The target was CsoR from Ferrimicrobium, a copper-sensing transcriptional repressor. Its site was a mostly helical surface, with hydrophobic side chains set among charged ones, that took in the end of the chain.

Target sequence: MQSIDEPERQAVTDVVDADGSHPDLTQEEADLDRRLSRIEGQVRGIRRMVAEGRDCKELTTQFAAVAKALDRAAINYLTAHLIYCIENPEVARMEGTSIEEVRRLLGRLL

Starting 66-residue minibinder: MTEREKAFLKAFEVALELMREKGLKPDPDSVKFFAEAIAEMAEKQGAKDPVKYAEKMAREFFKDLE

Predicted structure:
């Protein structure tokens, strides 16, 4: 029996979601979306605090919280993505040059 | 400690060790988030030895980092 026909190259295209998401990172993408949704609400809250004239100390606390939430979201997703690419060389090949930029960004966040 | 917690600690320790060797100054919260992500992936992937998995992935990340 021949090795599985090279239609696997075609099938790799089929396993990517319509929006370009990686099927095996679906949970990580959903988690990122939930974190970003929460961050949107926090940012909207900051805008309200500014409009209400809340003091600088309160605003500073909220800025720090939002910045930390964004860092956590980015580190969580980018680390999972890179590990997945390390474990799945075919995906890394398909994504090419962006992996090095993601690694560099993640390293700066640490 | 659970295996996930052990994996987290290993990834955290290795990251700090390697950052120090490279002269980098870590932000502890960022390294904690990184180690959490590695431990979560070890669990999701069903690693037979999550601690060894965590060490391998952390070392692999820092291997090519400047």
């Amino acid at each position: 029996m021949q090795s599985i026909d090279e239609p696997e190259r075609q099938a790799v295209t089929d396993v990517v979601d319509a929006d370009g998401s990686h099927p095996d990172l679906t949970q990580e993408e959903a988690d990122l979306d939930r974190r970003l949704s929460r961050i949107e609400g926090q940012v909207r809250g900051i805008r309200r605090m500014v409009a209400e004239g809340r003091d600088c100390k309160e605003l500073t606390t909220q800025f720090a919280a939002v910045a930390k939430a964004l860092d956590r979201a980015a580190i969580n997703y980018l680390t999972a993505h890179l590990i997945y690419c390390i474990e799945n060389p075919e995906v890394a090949r398909m994504e090419g040059t962006s992996i090095e930029e993601v690694r560099r960004l993640l390293g700066r966040l640490l | 400690m659970t295996e996930r917690e052990k994996a987290f600690l290993k990834a955290f320790e290795v990251a700090l060790e390697l950052m120090r060797e490279k002269g980098l100054k870590p932000d502890p919260d960022s390294v904690k988030f990184f180690a959490e992500a590695i431990a979560e992936m070890a669990e999701k992937q069903g690693a037979k030895d999550p601690v060894k998995y965590a060490e391998k992935m952390a070392r692999e990340f820092f291997k090519d980092l400047e």

All structures here, and all verdicts on whether binding rose, fell or held, were computed rather than measured. Each variant was built on the best design up to that point, the working design, and compared with it.

Incorporating S30A and F33L was predicted to leave affinity about the same. These replacements removed a hydroxyl and an aromatic ring from the binder's second helix. Neither the start nor the variant could be placed reliably on the target, and the start remained the working design.

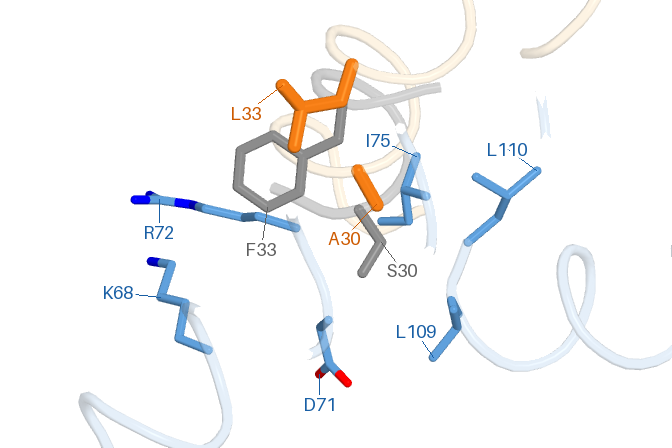
S30A and F33L, with old side chains in gray, new ones in orange, and target residues including Lys68, Asp71, Arg72 and Ile75 in blue. In every panel, a dashed line is a polar contact in that particular model; only those that persist from model to model count as bonds in the text.

The computed effect of F61Y on binding was detrimental. It added a hydroxyl to a ring in the binder's third helix, but with no trustworthy complex, contacts could not explain the loss.

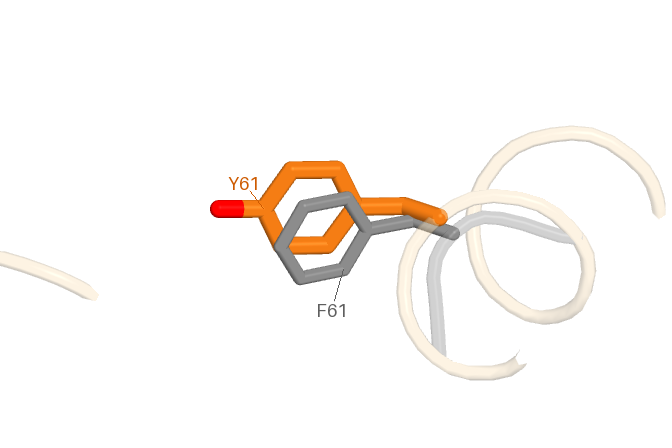
F61Y, with the old binder overlaid on the new pose and no target residue near enough to draw.

Swapped into the working design, E36D and E40P impaired predicted binding. The docking remained uncertain. Proline may have disrupted the second helix, since it cannot donate a backbone hydrogen bond, but the two replacements were not tested separately.

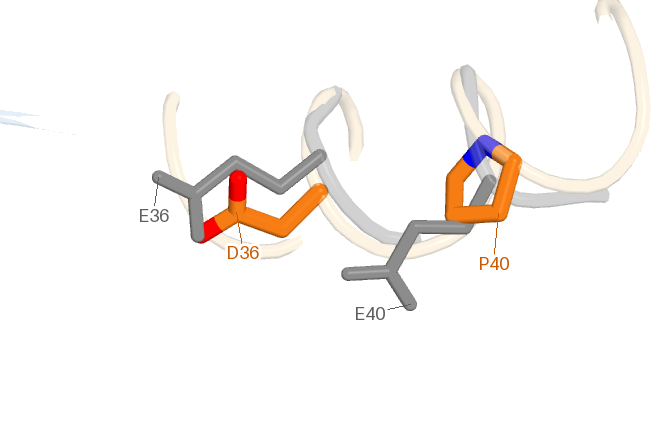
E36D and E40P, with the old binder superposed on the new pose and no target residue in range.

The modeling suggested that Y53R loosened binding. A flexible cation took the place of an aromatic side chain in the third helix, again without a dependable interface to interpret.

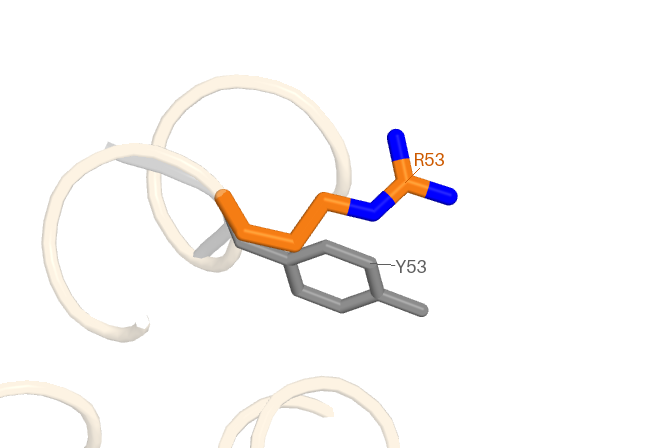
Y53R, with the old binder laid over the new pose and no target residue nearby.

For the Y53H variant, predicted affinity fell. The smaller, more polar ring also left the binder's placement unresolved, so the cause was unclear and Tyr53 stayed.

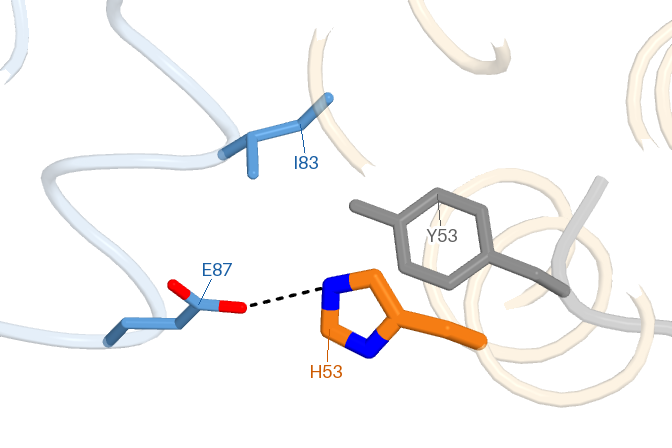
Y53H beside target Ile83 and Glu87.

It seemed from the model that S30N was highly favorable to binding, and the binder now had a well-defined position. From the second helix, Asn30 hydrogen bonded to target Lys68, Asp71 and the backbone of Leu109, while resting against Asp71, Ile75 and Leu110. An amide reaches farther than serine's hydroxyl and has separate donor and acceptor groups, which probably suited this cluster of polar partners. S30N was carried forward.

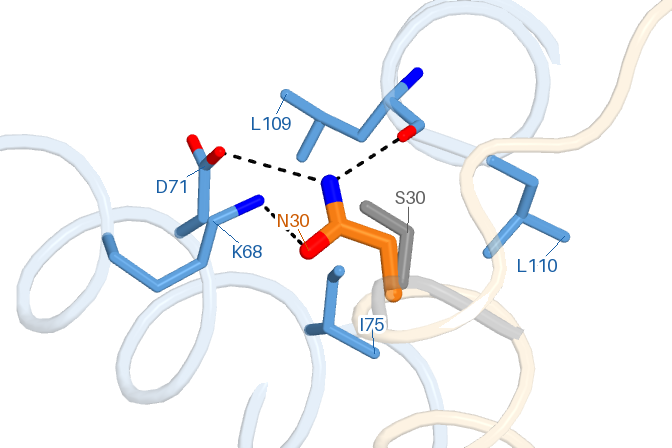
S30N among target Lys68, Asp71, Ile75, Leu109 and Leu110.

Incorporating F62A made little difference to computed affinity, and it was not kept. Binder Phe62, in the third helix, had only grazed target Leu110, and alanine made no lasting contact, so there was apparently little to lose. The backbone of binder Lys63 gained a hydrogen bond to target Arg103. Binder Asn30 lost its contacts with target Asp71, while binder Asp27 moved clear of that like charge.

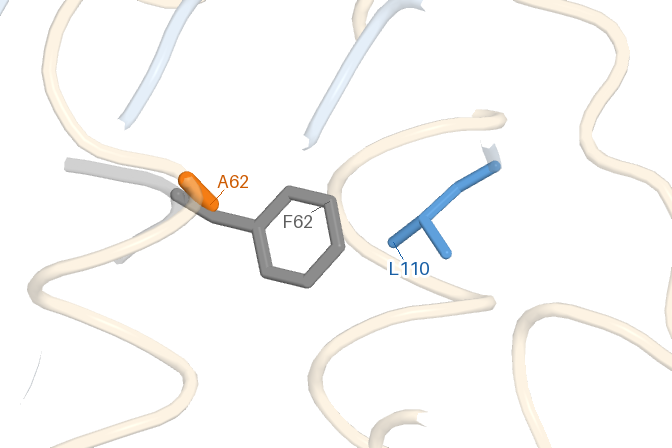
F62A next to target Leu110.

The predicted effect of Q45H with F61I was favorable. In the second helix, Gln45 had just brushed target Glu87, whereas His45 hydrogen bonded to it. Binder Phe61 had lain against target Leu82, Arg103, Leu106, Gly107 and Leu110; the smaller Ile61 kept only the Leu82 packing and a backbone hydrogen bond to Arg103, while neighboring Phe62 settled onto target Leu110. The new hydrogen bond, the repacking or both could have been responsible. Both replacements entered the working design.

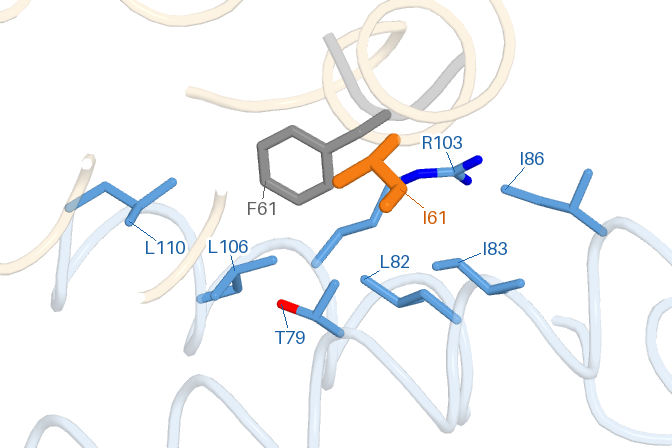
F61I with target residues including Leu82, Arg103, Leu106 and Leu110.

Swapped into the working design, A37K and D64I left modeled binding essentially unaltered. Ala37, in the second helix, had touched target Thr79; lysine kept that contact, reached Asn76 and formed a salt bridge with Glu28. In the binder's tail, Ile64 leaned on target Arg103, which Asp64 had scarcely reached. However, binder Glu40 now sat near target Glu28, a repulsion that may have offset the gains. Neither replacement was adopted.

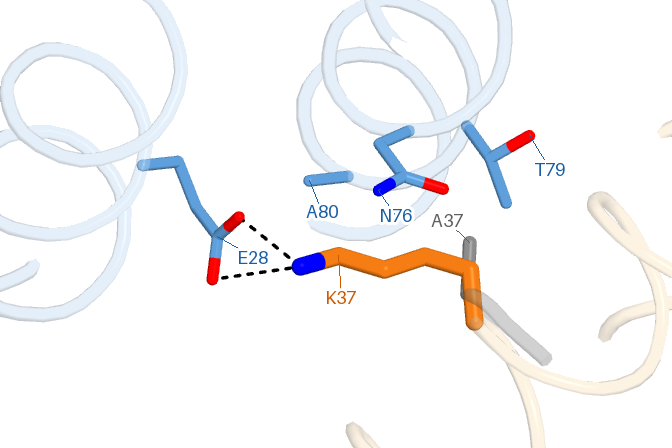
A37K with target Glu28, Asn76, Thr79 and Ala80.

The modeled complex suggested that A37K with M57H loosened binding greatly. Binder Lys37 again paired with target Glu28. In the third helix, His57 retained methionine's contacts with target Ile83, Ile86 and Glu87, and even added a hydrogen bond to Glu87. A rigid, polar ring may nonetheless have been a poor substitute for a flexible, greasy chain against the isoleucines. The salt bridge from binder Glu36 to target Arg72 also disappeared.

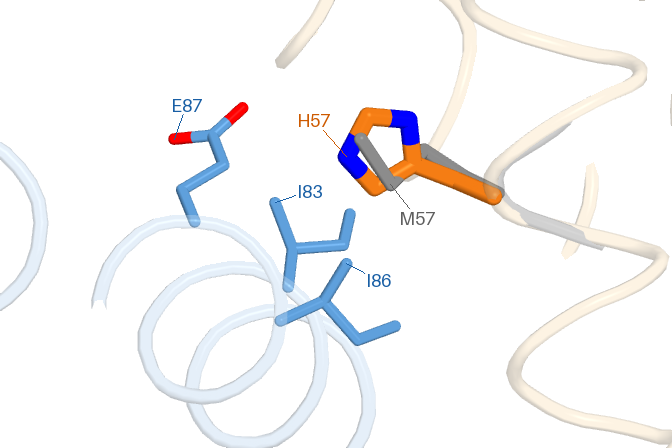
M57H against target Ile83, Ile86 and Glu87.

For the variant with A37K alone, predicted affinity stayed about level, and Ala37 was retained. The salt bridge to target Glu28 returned, as did the unfavorable approach of binder Glu40, and binder Lys44 hydrogen bonded to target Gln27. Because lysine was tolerated by itself, the preceding large loss pointed to M57H, at least in that pairing.

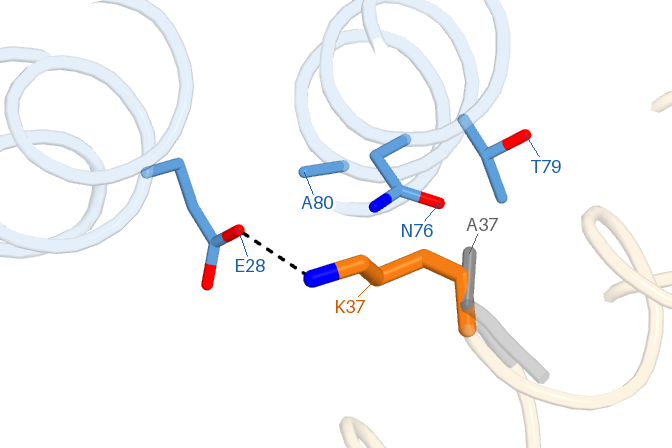
A37K on its own, near target Glu28, Asn76, Thr79 and Ala80.

It seemed that F33I was strongly unfavorable to computed binding. Binder Phe33 had covered target Arg72 and Ile75, and isoleucine touched both as well as Asn76. Nearby, though, binder Asp27 lost its salt bridge to target Lys68, and Asn30 its hydrogen bond to target Asp71. The flat ring may have seated this end of the second helix in a way that a beta-branched side chain could not.

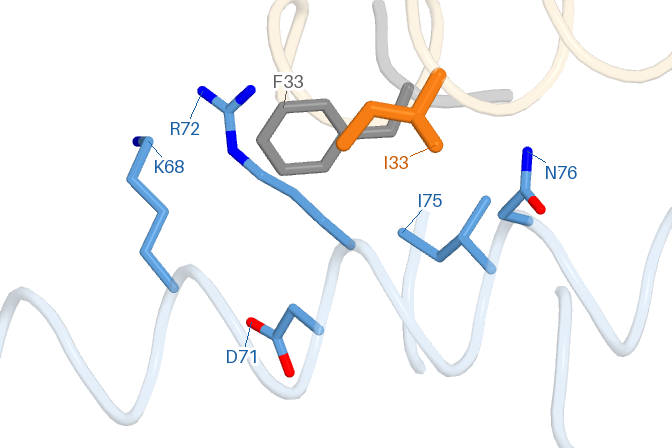
F33I with target Lys68, Asp71, Arg72, Ile75 and Asn76.

Incorporating N30E sharply reduced predicted affinity. Glutamate still lay against target Asp71, Ile75 and Leu110, but made none of asparagine's hydrogen bonds and put a negative charge beside Asp71. The backbone hydrogen bond between binder Asp27 and target Leu110 went too. Repulsion and the missing donor were the likely causes.

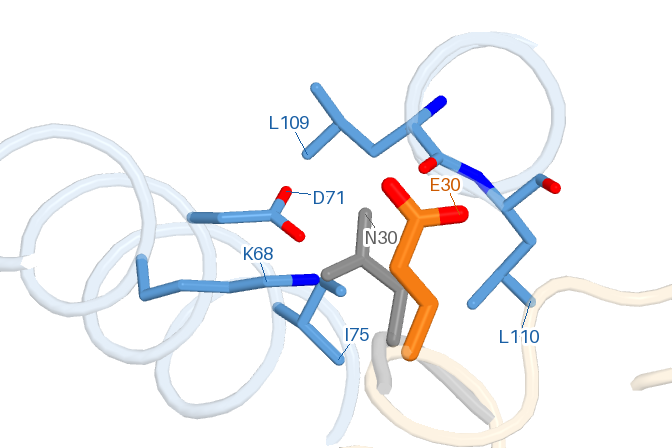
N30E among target Lys68, Asp71, Ile75, Leu109 and Leu110.

The effect of M19F on modeled binding was favorable. From the first helix, Met19 had reached only target Leu110, while phenylalanine also covered Gly107. Glycine has no side chain, which plausibly left room for the broad ring. Binder Ile38 gained packing against target Thr79 and Ile83, and binder Phe62 against target Leu106, although binder Leu65 left Gly107. M19F joined the working design.

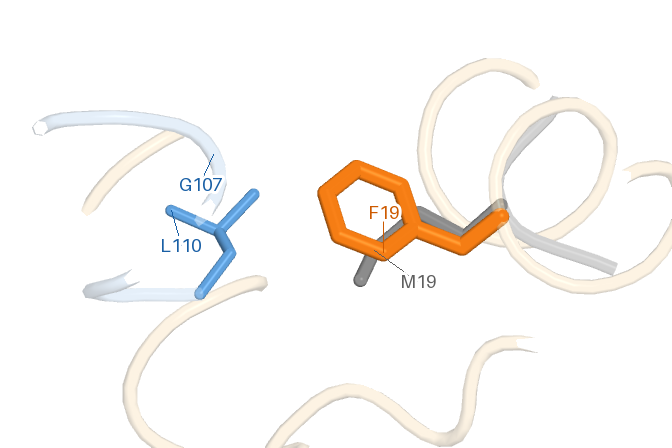
M19F beside target Gly107 and Leu110.

Swapped into the working design, N30I and H45R severely impaired predicted binding. Binder Ile30 still touched target Asp71 and Ile75, but its side chain could not hydrogen bond to Asp71 or the Leu109 backbone. Binder Arg45 made a salt bridge with target Glu87 in place of histidine's hydrogen bond, and binder Phe34 and Ile38 came off target Thr79. Losing the amide was a plausible cause, given N30E, but arginine's share could not be separated.

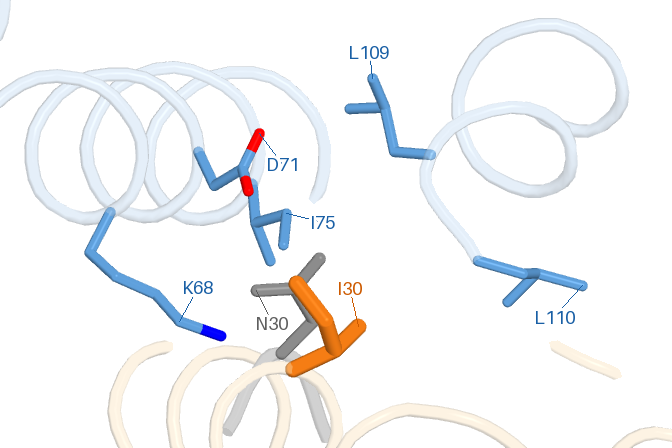
N30I with target Lys68, Asp71, Ile75, Leu109 and Leu110.

The modeled complex suggested that A37M with I61L made binding much looser. Binder Met37 added target Asn76 to alanine's Thr79 contact. Binder Leu61 spread beyond target Leu82 to Thr79, Ile83 and Leu106, but gave up the backbone hydrogen bond to Arg103. Binder Asp27 and Asn30 also lost their respective links to target Lys68 and Asp71. The extra central packing may have shifted the binder off those polar partners, though neither replacement could be blamed individually.

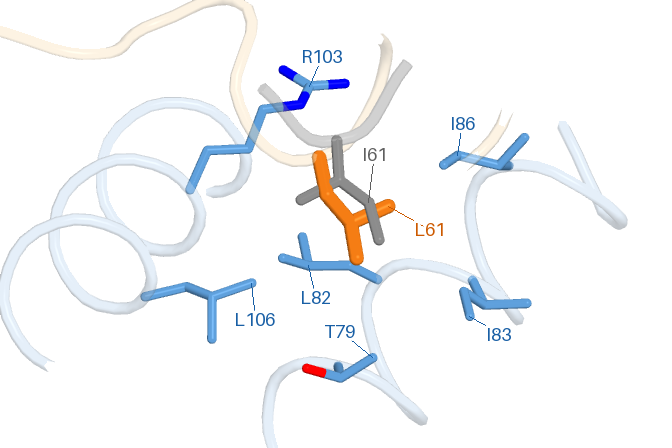
I61L with target Thr79, Leu82, Ile83, Ile86, Arg103 and Leu106.

The best design overall carried M19F, S30N, Q45H and F61I. It had a confidently modeled interface and was predicted to bind far better than the start.

Final sequence: MTEREKAFLKAFEVALELFREKGLKPDPDNVKFFAEAIAEMAEKHGAKDPVKYAEKMAREIFKDLE

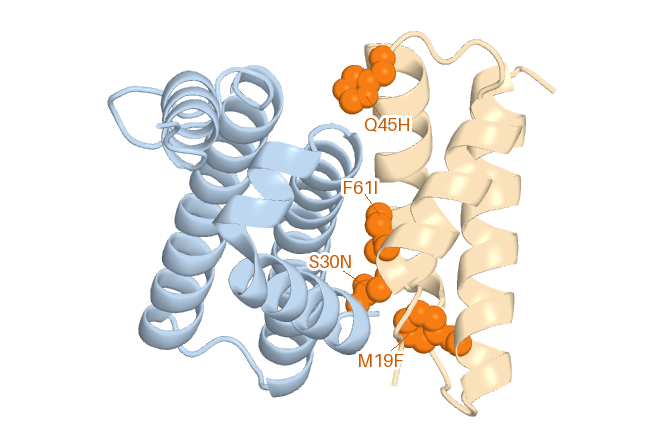
The final complex, with the target in pale blue, the binder in pale orange and the side chains changed from the start as orange spheres.

For this target, the predictions most clearly favored asparagine at binder position 30, a neutral amide able to hydrogen bond near the target's C-terminus. Around it, the preferred model had binder Phe33 over target Arg72 and Ile75, and binder Asp27 paired with target Lys68. The hydrophobic surface called for a ring at binder position 19 over target Gly107 and Leu110, methionine at 57 against target Ile83 and Ile86, and nonpolar support from binder Phe34, Ile38 and Met41. Binder His45 and Ile61 were favored as a pair, with His45 and Tyr53 both hydrogen bonding to target Glu87.

The predictions argued against an acid, and probably a purely hydrophobic side chain, at binder position 30, against isoleucine at 33, and apparently against histidine at 57. Longer side chains at 37 added contacts, yet no variant carrying one improved computed binding, so a new contact was best weighed against whatever it disturbed elsewhere.